The target is a PilZ domain-containing protein from an Acidobacteriota bacterium.

Target sequence: MTAPAPKRSSRSRRRFPRYQLDIRIVVHVFRAGVNSTVWGRSTVIGQEGIGGTLTGDLEVGEVVGLEFTLPLSRQPTKLRAIVRYKNGFQYGLEFLAMDAMQREAIRRACGILPLSS

Starting minibinder sequence: NKKKKKMLKKFLKFLKKMGKHLKEQKKELKELKKEIKKSKSKKNKKELKEEFEDVKNNRKQNKKSLPALIPDNIERMAQ

In silico complex, binder last:
């Protein structure tokens, strides 16, 4: 038996709804004094975080920079996030220290997106 | 251009790692299928089937994501 994969459950302990969103995300990683960049595509977004597939290898607990352009926004949203979940190349990232404009931009985008199951 | 070529090189390195991961997931699905057949416990069989579905769905998502991660596609879809 291989290492168990995380289970998906309809009874998830999410604090906020998640919505389907397929957009480009850029992740800025800083390790051992070296800046590097990975990219990916989101699959879901919610008020507190974003999930998707990334081309790089991140560790749970790692704090990174995120950059993505939300629906209804003309400018990229740039914020910090922490890796909360990793399963292969699928990641869940929790947003950190959002200002009011960023929070509102996410809220507006979520208002026009389909709910994720 | 040099930036695009560098991104493509990183993408090809990622594809090699993803390819290996997909092969490992395929082997894992085969092993889980065997363990499900061998299981005598109703509870254990249910847990193995859930794990099988989790790995299967994760693998499916990995394969689905690959075209969208090509550097040219990422730039196009941003527009």
């Amino acid at each position: 038996m291989t290492a168990p994969a995380p289970k998906r459950s309809s009874r998830s302990r999410r604090r906020f709804p998640r919505y389907q969103l397929d957009i480009r995300i850029v992740v800025h990683v800083f390790r051992a004094g070296v800046n590097s960049t990975v990219w990916g595509r989101s699959t879901v977004i919610g008020q507190e975080g974003i999930g998707g597939t990334l081309t790089g290898d991140l560790e749970v607990g790692e704090v990174v920079g995120l950059e993505f352009t939300l629906p209804l926004s003309r400018q990229p949203t740039k914020l910090r996030a922490i890796v909360r979940y990793k399963n292969g190349f699928q990641y869940g990232l929790e947003f950190l220290a959002m200002d009011a404009m960023q929070r509102e931009a996410i809220r507006r985008a979520c208002g026009i997106l389909p709910l994720s199951s | 251009n040099k930036k695009k070529k560098k991104m493509l090189k990183k993408f090809l390195k990622f594809l090699k790692k993803m390819g290996k991961h997909l092969k490992e997931q395929k082997k894992e699905l085969k092993e889980l299928k065997k363990e499900i057949k061998k299981s005598k416990s109703k509870k254990n069989k249910k847990e193995l089937k859930e794990e099988f579905e989790d790995v299967k769905n994760n693998r499916k998502q990995n394969k689905k994501s690959l075209p969208a991660l090509i550097p040219d596609n990422i730039e196009r879809m941003a527009q």

All structures and binding outcomes here are computed predictions, not measurements.

Q: Round 1 changes the binder's methionine 7 to aspartate and glutamine 61 to asparagine. Met7 rests on target Trp39, and Gln61 on target Gln90. Should the pair be carried forward?

A: No; it is predicted to undermine binding, so the starting design remains the current lead. Asp7 only grazes Trp39, Asn61 only brushes target Thr53 and Gln90, and binder Ser65 loses its hydrogen bond to Thr53. A short, charged aspartate probably covers an aromatic ring less well than methionine does, though either change could be responsible.

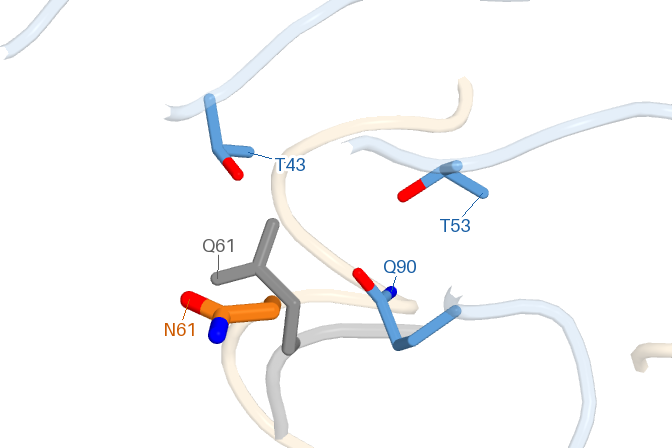
Glutamine 61 to asparagine, with the old side chain in gray, the new one in orange, and target Thr43, Thr53 and Gln90 in blue. In every panel, a dashed line is a polar contact in that particular model; the text counts only contacts that most of the models share.

Q: Round 2 changes the binder's lysine 10 to glutamine, asparagine 57 to glutamine and leucine 69 to phenylalanine. Lys10 hydrogen-bonds to the backbone of target Thr37, and Asn57 has no lasting contact. Leu69 lies against target Gly40 and Thr55 and makes a backbone hydrogen bond to target Trp39. Does this set favour or disfavour binding?

A: It strongly disfavours predicted binding and is dropped. The variant cannot be placed reliably on the target. A rigid phenyl ring may not fit where leucine lies close against the target's strands.

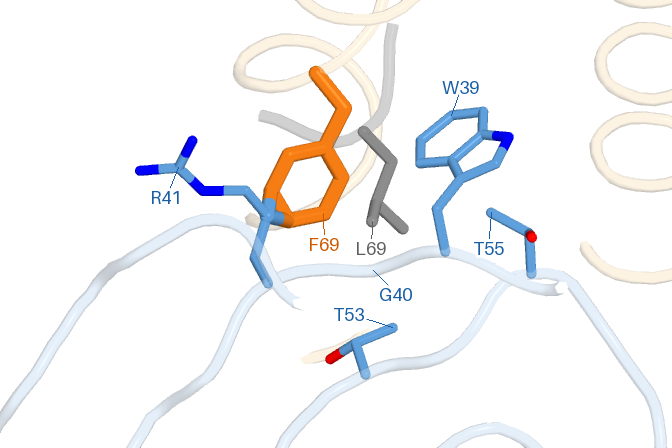
Leucine 69 to phenylalanine, with target Trp39, Gly40 and Thr55.

Q: Round 3 changes the binder's glutamine 61 to asparagine and leucine 69 to phenylalanine. Both sit in the second helix, Gln61 against target Gln90 and Leu69 at target Trp39, Gly40 and Thr55. How does the variant stack up against the current lead?

A: Far behind it in predicted binding, with no dependable bound structure. Phe69 is common to this loss and the previous one, which adds to the suspicion that it is too bulky.

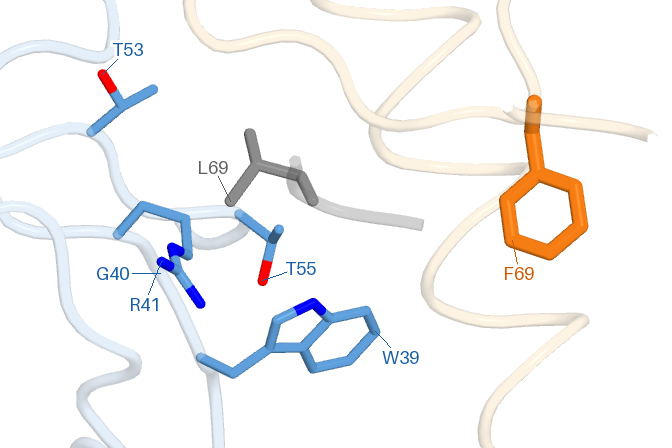
Leucine 69 to phenylalanine, laid onto the earlier design's pose, with target Trp39, Gly40 and Thr55.

Q: Round 4 changes the binder's phenylalanine 11 to isoleucine, glutamine 61 to histidine and alanine 68 to glutamine. The original residues touch target Trp39, Gln90 and Arg41, respectively. Is binding compromised?

A: Yes, predicted binding is badly compromised, and the set is discarded. How the variant would dock is unclear. Losing the aromatic contact with Trp39 could matter, as could crowding at Arg41, but the three effects cannot be separated.

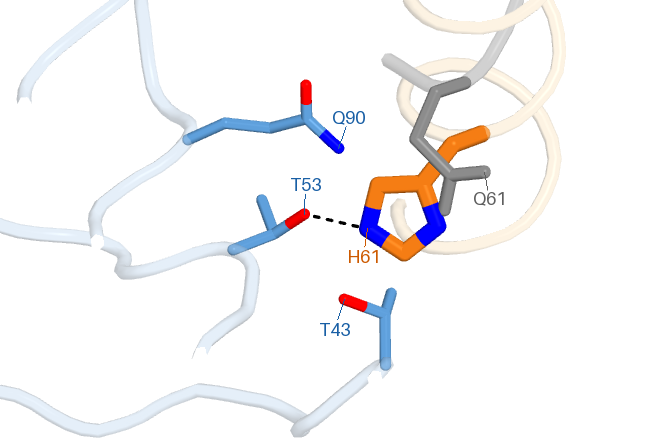
Glutamine 61 to histidine, with target Thr43, Thr53 and Gln90.

Q: Round 5 changes phenylalanine 14 to leucine and leucine 32 to aspartate in the binder's first helix. Phe14 presses against target Thr55 and Phe89, while Leu32 has no regular partner on the target. Would this variant lose its grip?

A: Yes, its grip is expected to loosen greatly, so the lead stands. No clear binding position emerges. Leucine may be too small to span Thr55 and Phe89, and aspartate, a poor helix former, may destabilise the binder itself.

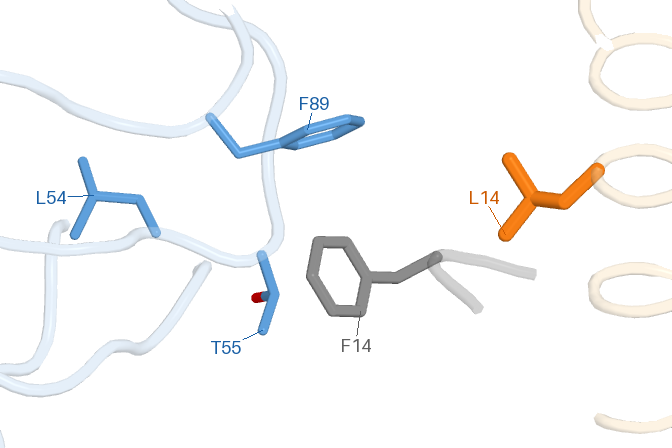
Phenylalanine 14 to leucine, laid onto the earlier design's pose, with target Leu54, Thr55 and Phe89.

Q: Round 6 changes the binder's lysine 10 to arginine and lysine 17 to proline. Lys10 bonds to the backbone of target Thr37, and Lys17 just reaches target Phe89. Does this tend to improve or spoil binding?

A: It spoils computed binding by a wide margin and is not kept. Yet Arg10 retains the hydrogen bond and lies against target Thr37 and Trp39, while Pro17 rests on Phe89. These contacts do not explain the loss. Proline, which lacks a backbone amide hydrogen, may strain the first helix.

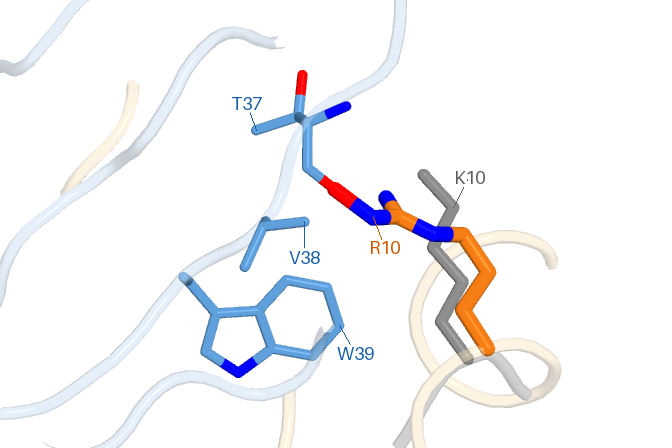
Lysine 10 to arginine, with target Thr37, Val38 and Trp39.

Q: Round 7 changes the binder's histidine 21 to tyrosine, aspartate 54 to glutamate and asparagine 62 to threonine. His21 leans on target Phe89, Asp54 grazes target Arg8, and Asn62 hydrogen-bonds to target Gln90. Are these changes worth adopting?

A: They are optional; predicted binding is about the same, and the lead is retained. The binder shifts, with Tyr21 covering target Gly88 and Phe89, Glu54 brushing target Asn87, and Thr62 scarcely reaching Gln90. The broader ring contact may offset the lost hydrogen bond.

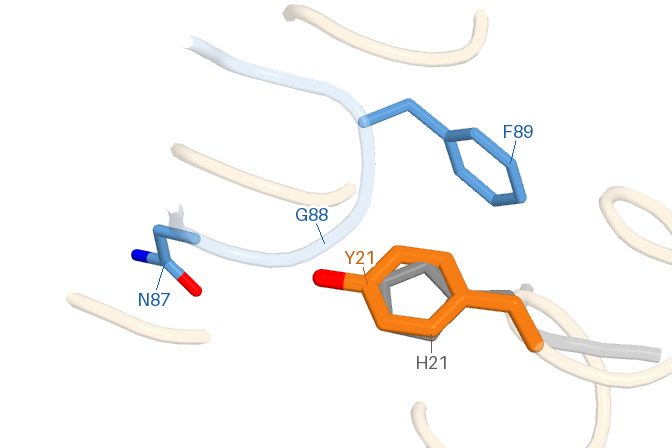
Histidine 21 to tyrosine, with target Asn87, Gly88 and Phe89.

Q: Round 8 changes glutamate 51 to arginine and valine 55 to threonine in the binder's second helix. Neither original residue touches the target consistently. Is binding favoured or disfavoured?

A: Neither, by prediction, and the pair is left out. The new side chains also form no lasting contacts, which may be why even a charge reversal is tolerated.

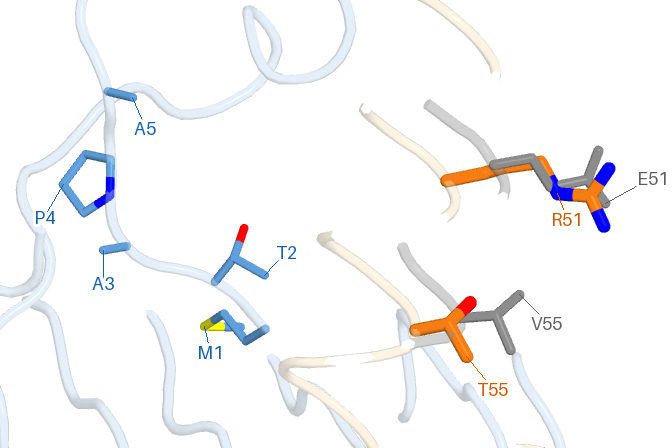
Glutamate 51 to arginine and valine 55 to threonine, with target Met1 through Ala5.

Q: Round 9 changes the binder's methionine 7 to leucine and leucine 48 to asparagine. Met7 lies on target Trp39, whereas Leu48 has no persistent target contact. Where does the variant stand against the current lead?

A: Far behind in modelled binding, and its placement is uncertain. Branched leucine may not follow the tryptophan ring as flexible methionine does, or Asn48 may weaken the second helix.

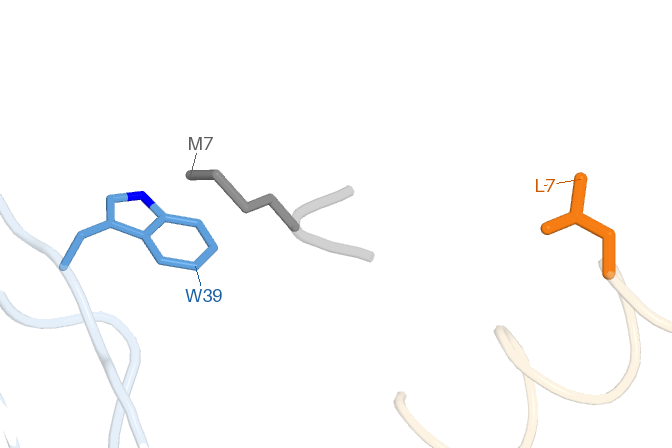
Methionine 7 to leucine, laid onto the earlier design's pose, with target Trp39.

Q: Round 10 changes the binder's lysine 10 to glutamine, phenylalanine 14 to methionine and glutamate 35 to arginine. Lys10 bonds to the backbone of target Thr37, Phe14 contacts target Thr55 and Phe89, and Glu35 has no steady partner there. Does binding suffer?

A: Yes, it is predicted to suffer severely, and the lead is unchanged. No trustworthy complex results. Both replacements of Phe14 so far accompany large losses, suggesting that the site needs a flat ring as well as hydrophobicity, though neither is tested alone.

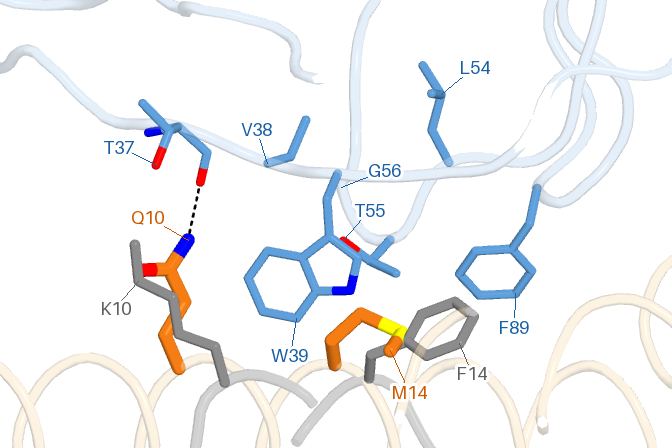
Lysine 10 to glutamine and phenylalanine 14 to methionine, with target Thr37, Trp39, Thr55 and Phe89.

Q: Round 11 changes the binder's glutamate 51 to phenylalanine and glutamine 61 to serine. Glu51 makes no sustained target contact, and Gln61 meets target Gln90. Would the binder's hold slacken?

A: Yes, its predicted hold slackens sharply, and the pair is set aside. There is no reliable bound arrangement to inspect. Serine may be too short to reach the target, or a large hydrophobic group at binder position 51 may encourage competing arrangements.

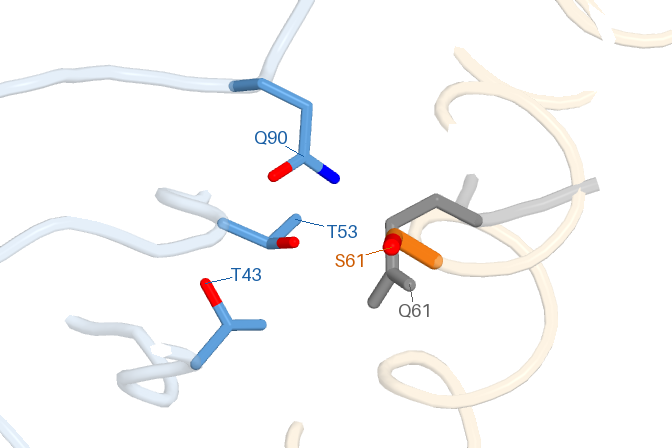
Glutamine 61 to serine, with target Thr43, Thr53 and Gln90.

Q: Round 12 changes the binder's glutamate 35 to aspartate, leucine 48 to glutamine and glutamate 51 to glycine. None of these helical residues engages the target steadily. Is binding likely to improve or worsen?

A: It is predicted to worsen greatly, so none is kept. The variant has no well-defined position, and direct contacts offer no explanation. Aspartate and glycine both support helices less well than glutamate, and Leu48, also replaced in round 9, may help hold the fold together.

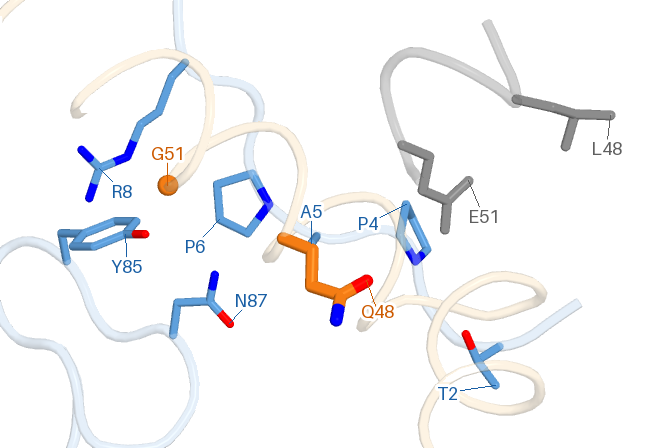
Glutamate 51 to glycine and leucine 48 to glutamine, laid onto the earlier design's pose, with target residues including Arg8, Tyr85 and Asn87.

Q: Round 13 changes the binder's lysine 10 to glutamine, glutamine 61 to asparagine and alanine 68 to glycine. Lys10 bonds to the backbone of target Thr37, while Gln61 and Ala68 rest on target Gln90 and Arg41, respectively. Should this set be carried forward?

A: Yes; it is predicted to boost binding, and the variant becomes the current lead. Gln10 keeps the hydrogen bond and also lies against target Trp39, as binder Leu69 now does. Asn61 only skims target Thr53 and Gln90, and Gly68 hardly meets Arg41.

Closer packing around Trp39 plausibly outweighs those lighter contacts. Gln10 and Asn61 have each appeared in losing sets, so the gain may depend on Gly68 or on the combination, or their earlier partners may have masked a benefit.

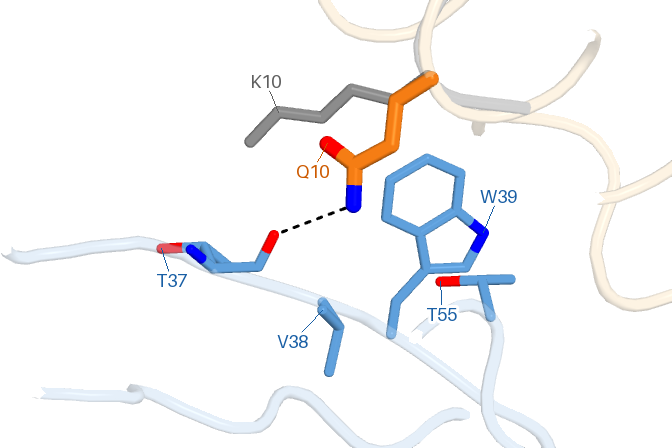
Lysine 10 to glutamine, with target Thr37, Trp39 and Thr55.

Q: Round 14 changes the new lead's asparagine 57 to glutamine and leucine 69 to phenylalanine. Asn57 has no stable target contact. Leu69 nestles among target Trp39, Gly40, Arg41 and Thr55, with a backbone hydrogen bond to Trp39. Does the pair work for or against binding?

A: Heavily against it, in the prediction, and it is dropped. As with both earlier Phe69 variants, the docking is unresolved. The likeliest reading is that this site accommodates leucine but not a larger ring.

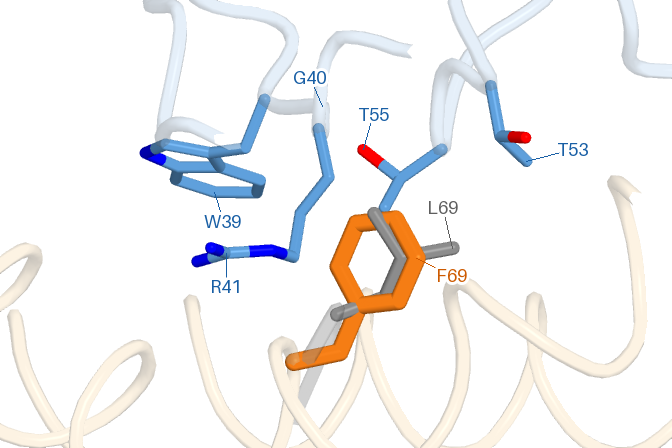
Leucine 69 to phenylalanine, with target Trp39, Gly40, Arg41 and Thr55.

Q: Round 15 changes glutamate 51 to aspartate, asparagine 57 to glutamine and lysine 63 to isoleucine in the binder's second helix. None is in regular contact with the target. How does the variant compare with the current lead?

A: Roughly level in predicted binding, so the lead stays. The new residues find no steady target partners, although binder Ser65 gains contact with target Arg41. Gln57 is tolerated here, which points further to Phe69 as the problem in rounds 2 and 14.

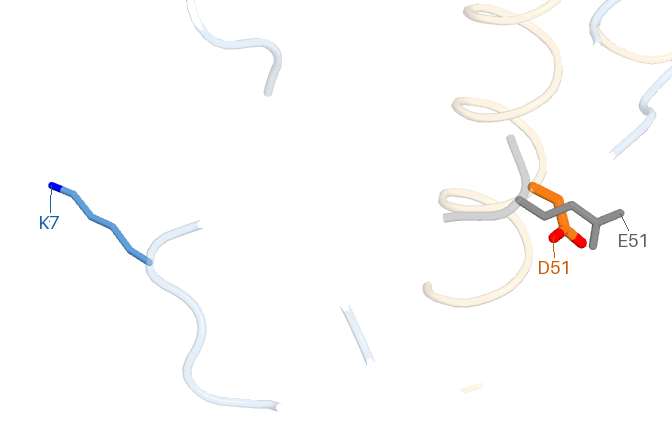
Glutamate 51 to aspartate, with target Lys7.

Q: Round 16 changes lysine 63 to isoleucine in the binder's second helix and arginine 76 to valine in its third. Neither original residue keeps contact with the target. Does this compromise binding?

A: It does not; predicted binding strengthens, and both changes join the current lead. Ile63 and Val76 make no lasting target contacts, but the binder shifts and its Asn61 settles against target Thr43. The benefit therefore seems indirect, and its cause is unclear. Ile63 brings no evident gain within the round 15 set, hinting at Val76 or the pairing.

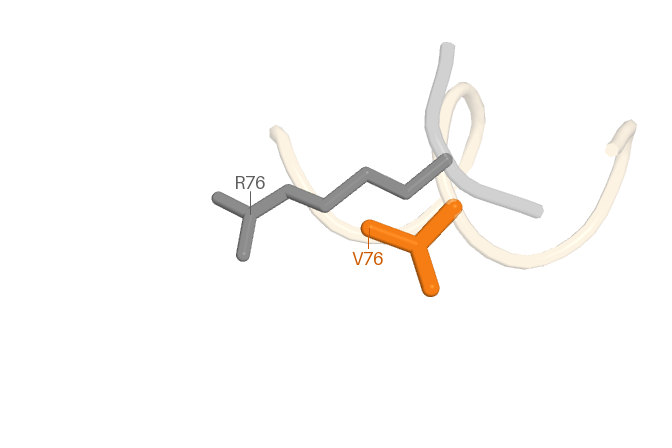
Arginine 76 to valine, with no target residue near enough to be drawn.

Q: Round 17 changes the binder's phenylalanine 14 to methionine, serine 65 to leucine and proline 71 to serine. Phe14 touches target Thr55 and Phe89, Ser65 touches target Arg41 and Thr53, and Pro71, in a loop, touches target Trp39. Would the grip loosen?

A: Yes, it is expected to loosen drastically, and the set is rejected. The variant cannot be positioned with any certainty. It may suffer from losing the Phe14 ring, crowding the space that serine fills, or removing proline from Trp39.

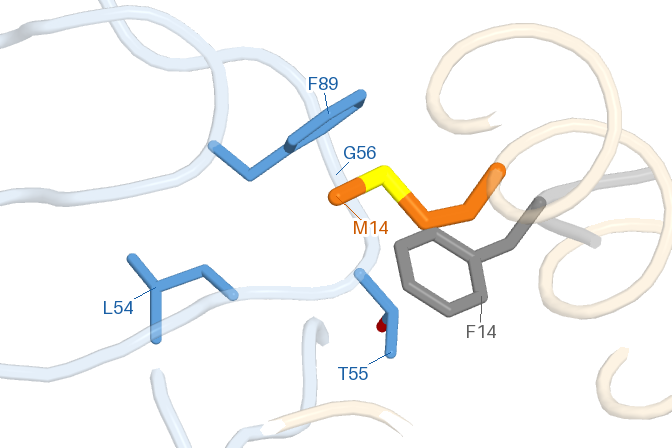
Phenylalanine 14 to methionine, with target Leu54, Thr55, Gly56 and Phe89.

The best design overall comes from round 16, with better predicted binding than the start and a confidently modelled interface. It carries lysine 10 to glutamine, glutamine 61 to asparagine, lysine 63 to isoleucine, alanine 68 to glycine and arginine 76 to valine.

Final sequence: NKKKKKMLKQFLKFLKKMGKHLKEQKKELKELKKEIKKSKSKKNKKELKEEFEDVKNNRKNNIKSLPGLIPDNIEVMAQ

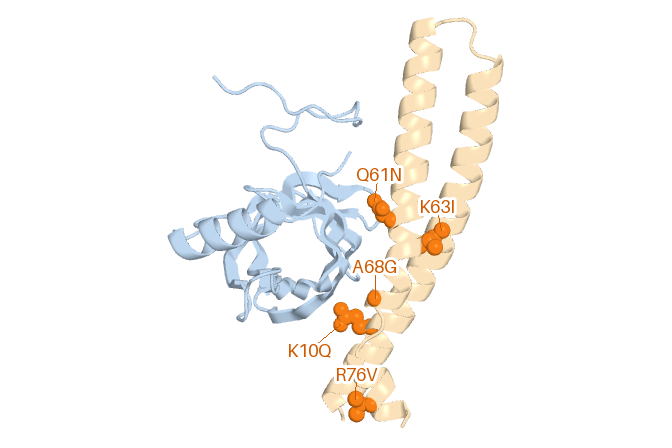
The whole final complex, with the target in pale blue, the binder in pale orange and the side chains that differ from the start as orange spheres.

The predictions favour a binder that covers two aromatic residues on the target, Trp39 in a strand and Phe89 in a loop. Around Trp39, the binder supplies aromatic Phe11, compact Pro71, Gln10 with its hydrogen bond to the target's Thr37 backbone, and aliphatic Leu69 with its own backbone hydrogen bond. Around Phe89, it supplies the rings of Phe14 and His21 and the long side chains of Lys17 and Met18. Tyrosine also appears acceptable at position 21.

Along the binder's second helix, the predictions favour small, mostly polar residues: Asn58 bonding to the backbone of target Asn87, Asn61 against target Thr43, Asn62 bonding to target Gln90, Ser65 against target Arg41 and Thr53, and glycine at position 68.

They argue most consistently against phenylalanine at binder position 69 and against leucine or methionine at position 14. Proline within the first helix and polar replacements for binder Leu48 also look risky, and positions without target contacts cannot be assumed harmless. Because every round combines changes, each of these preferences remains an inference.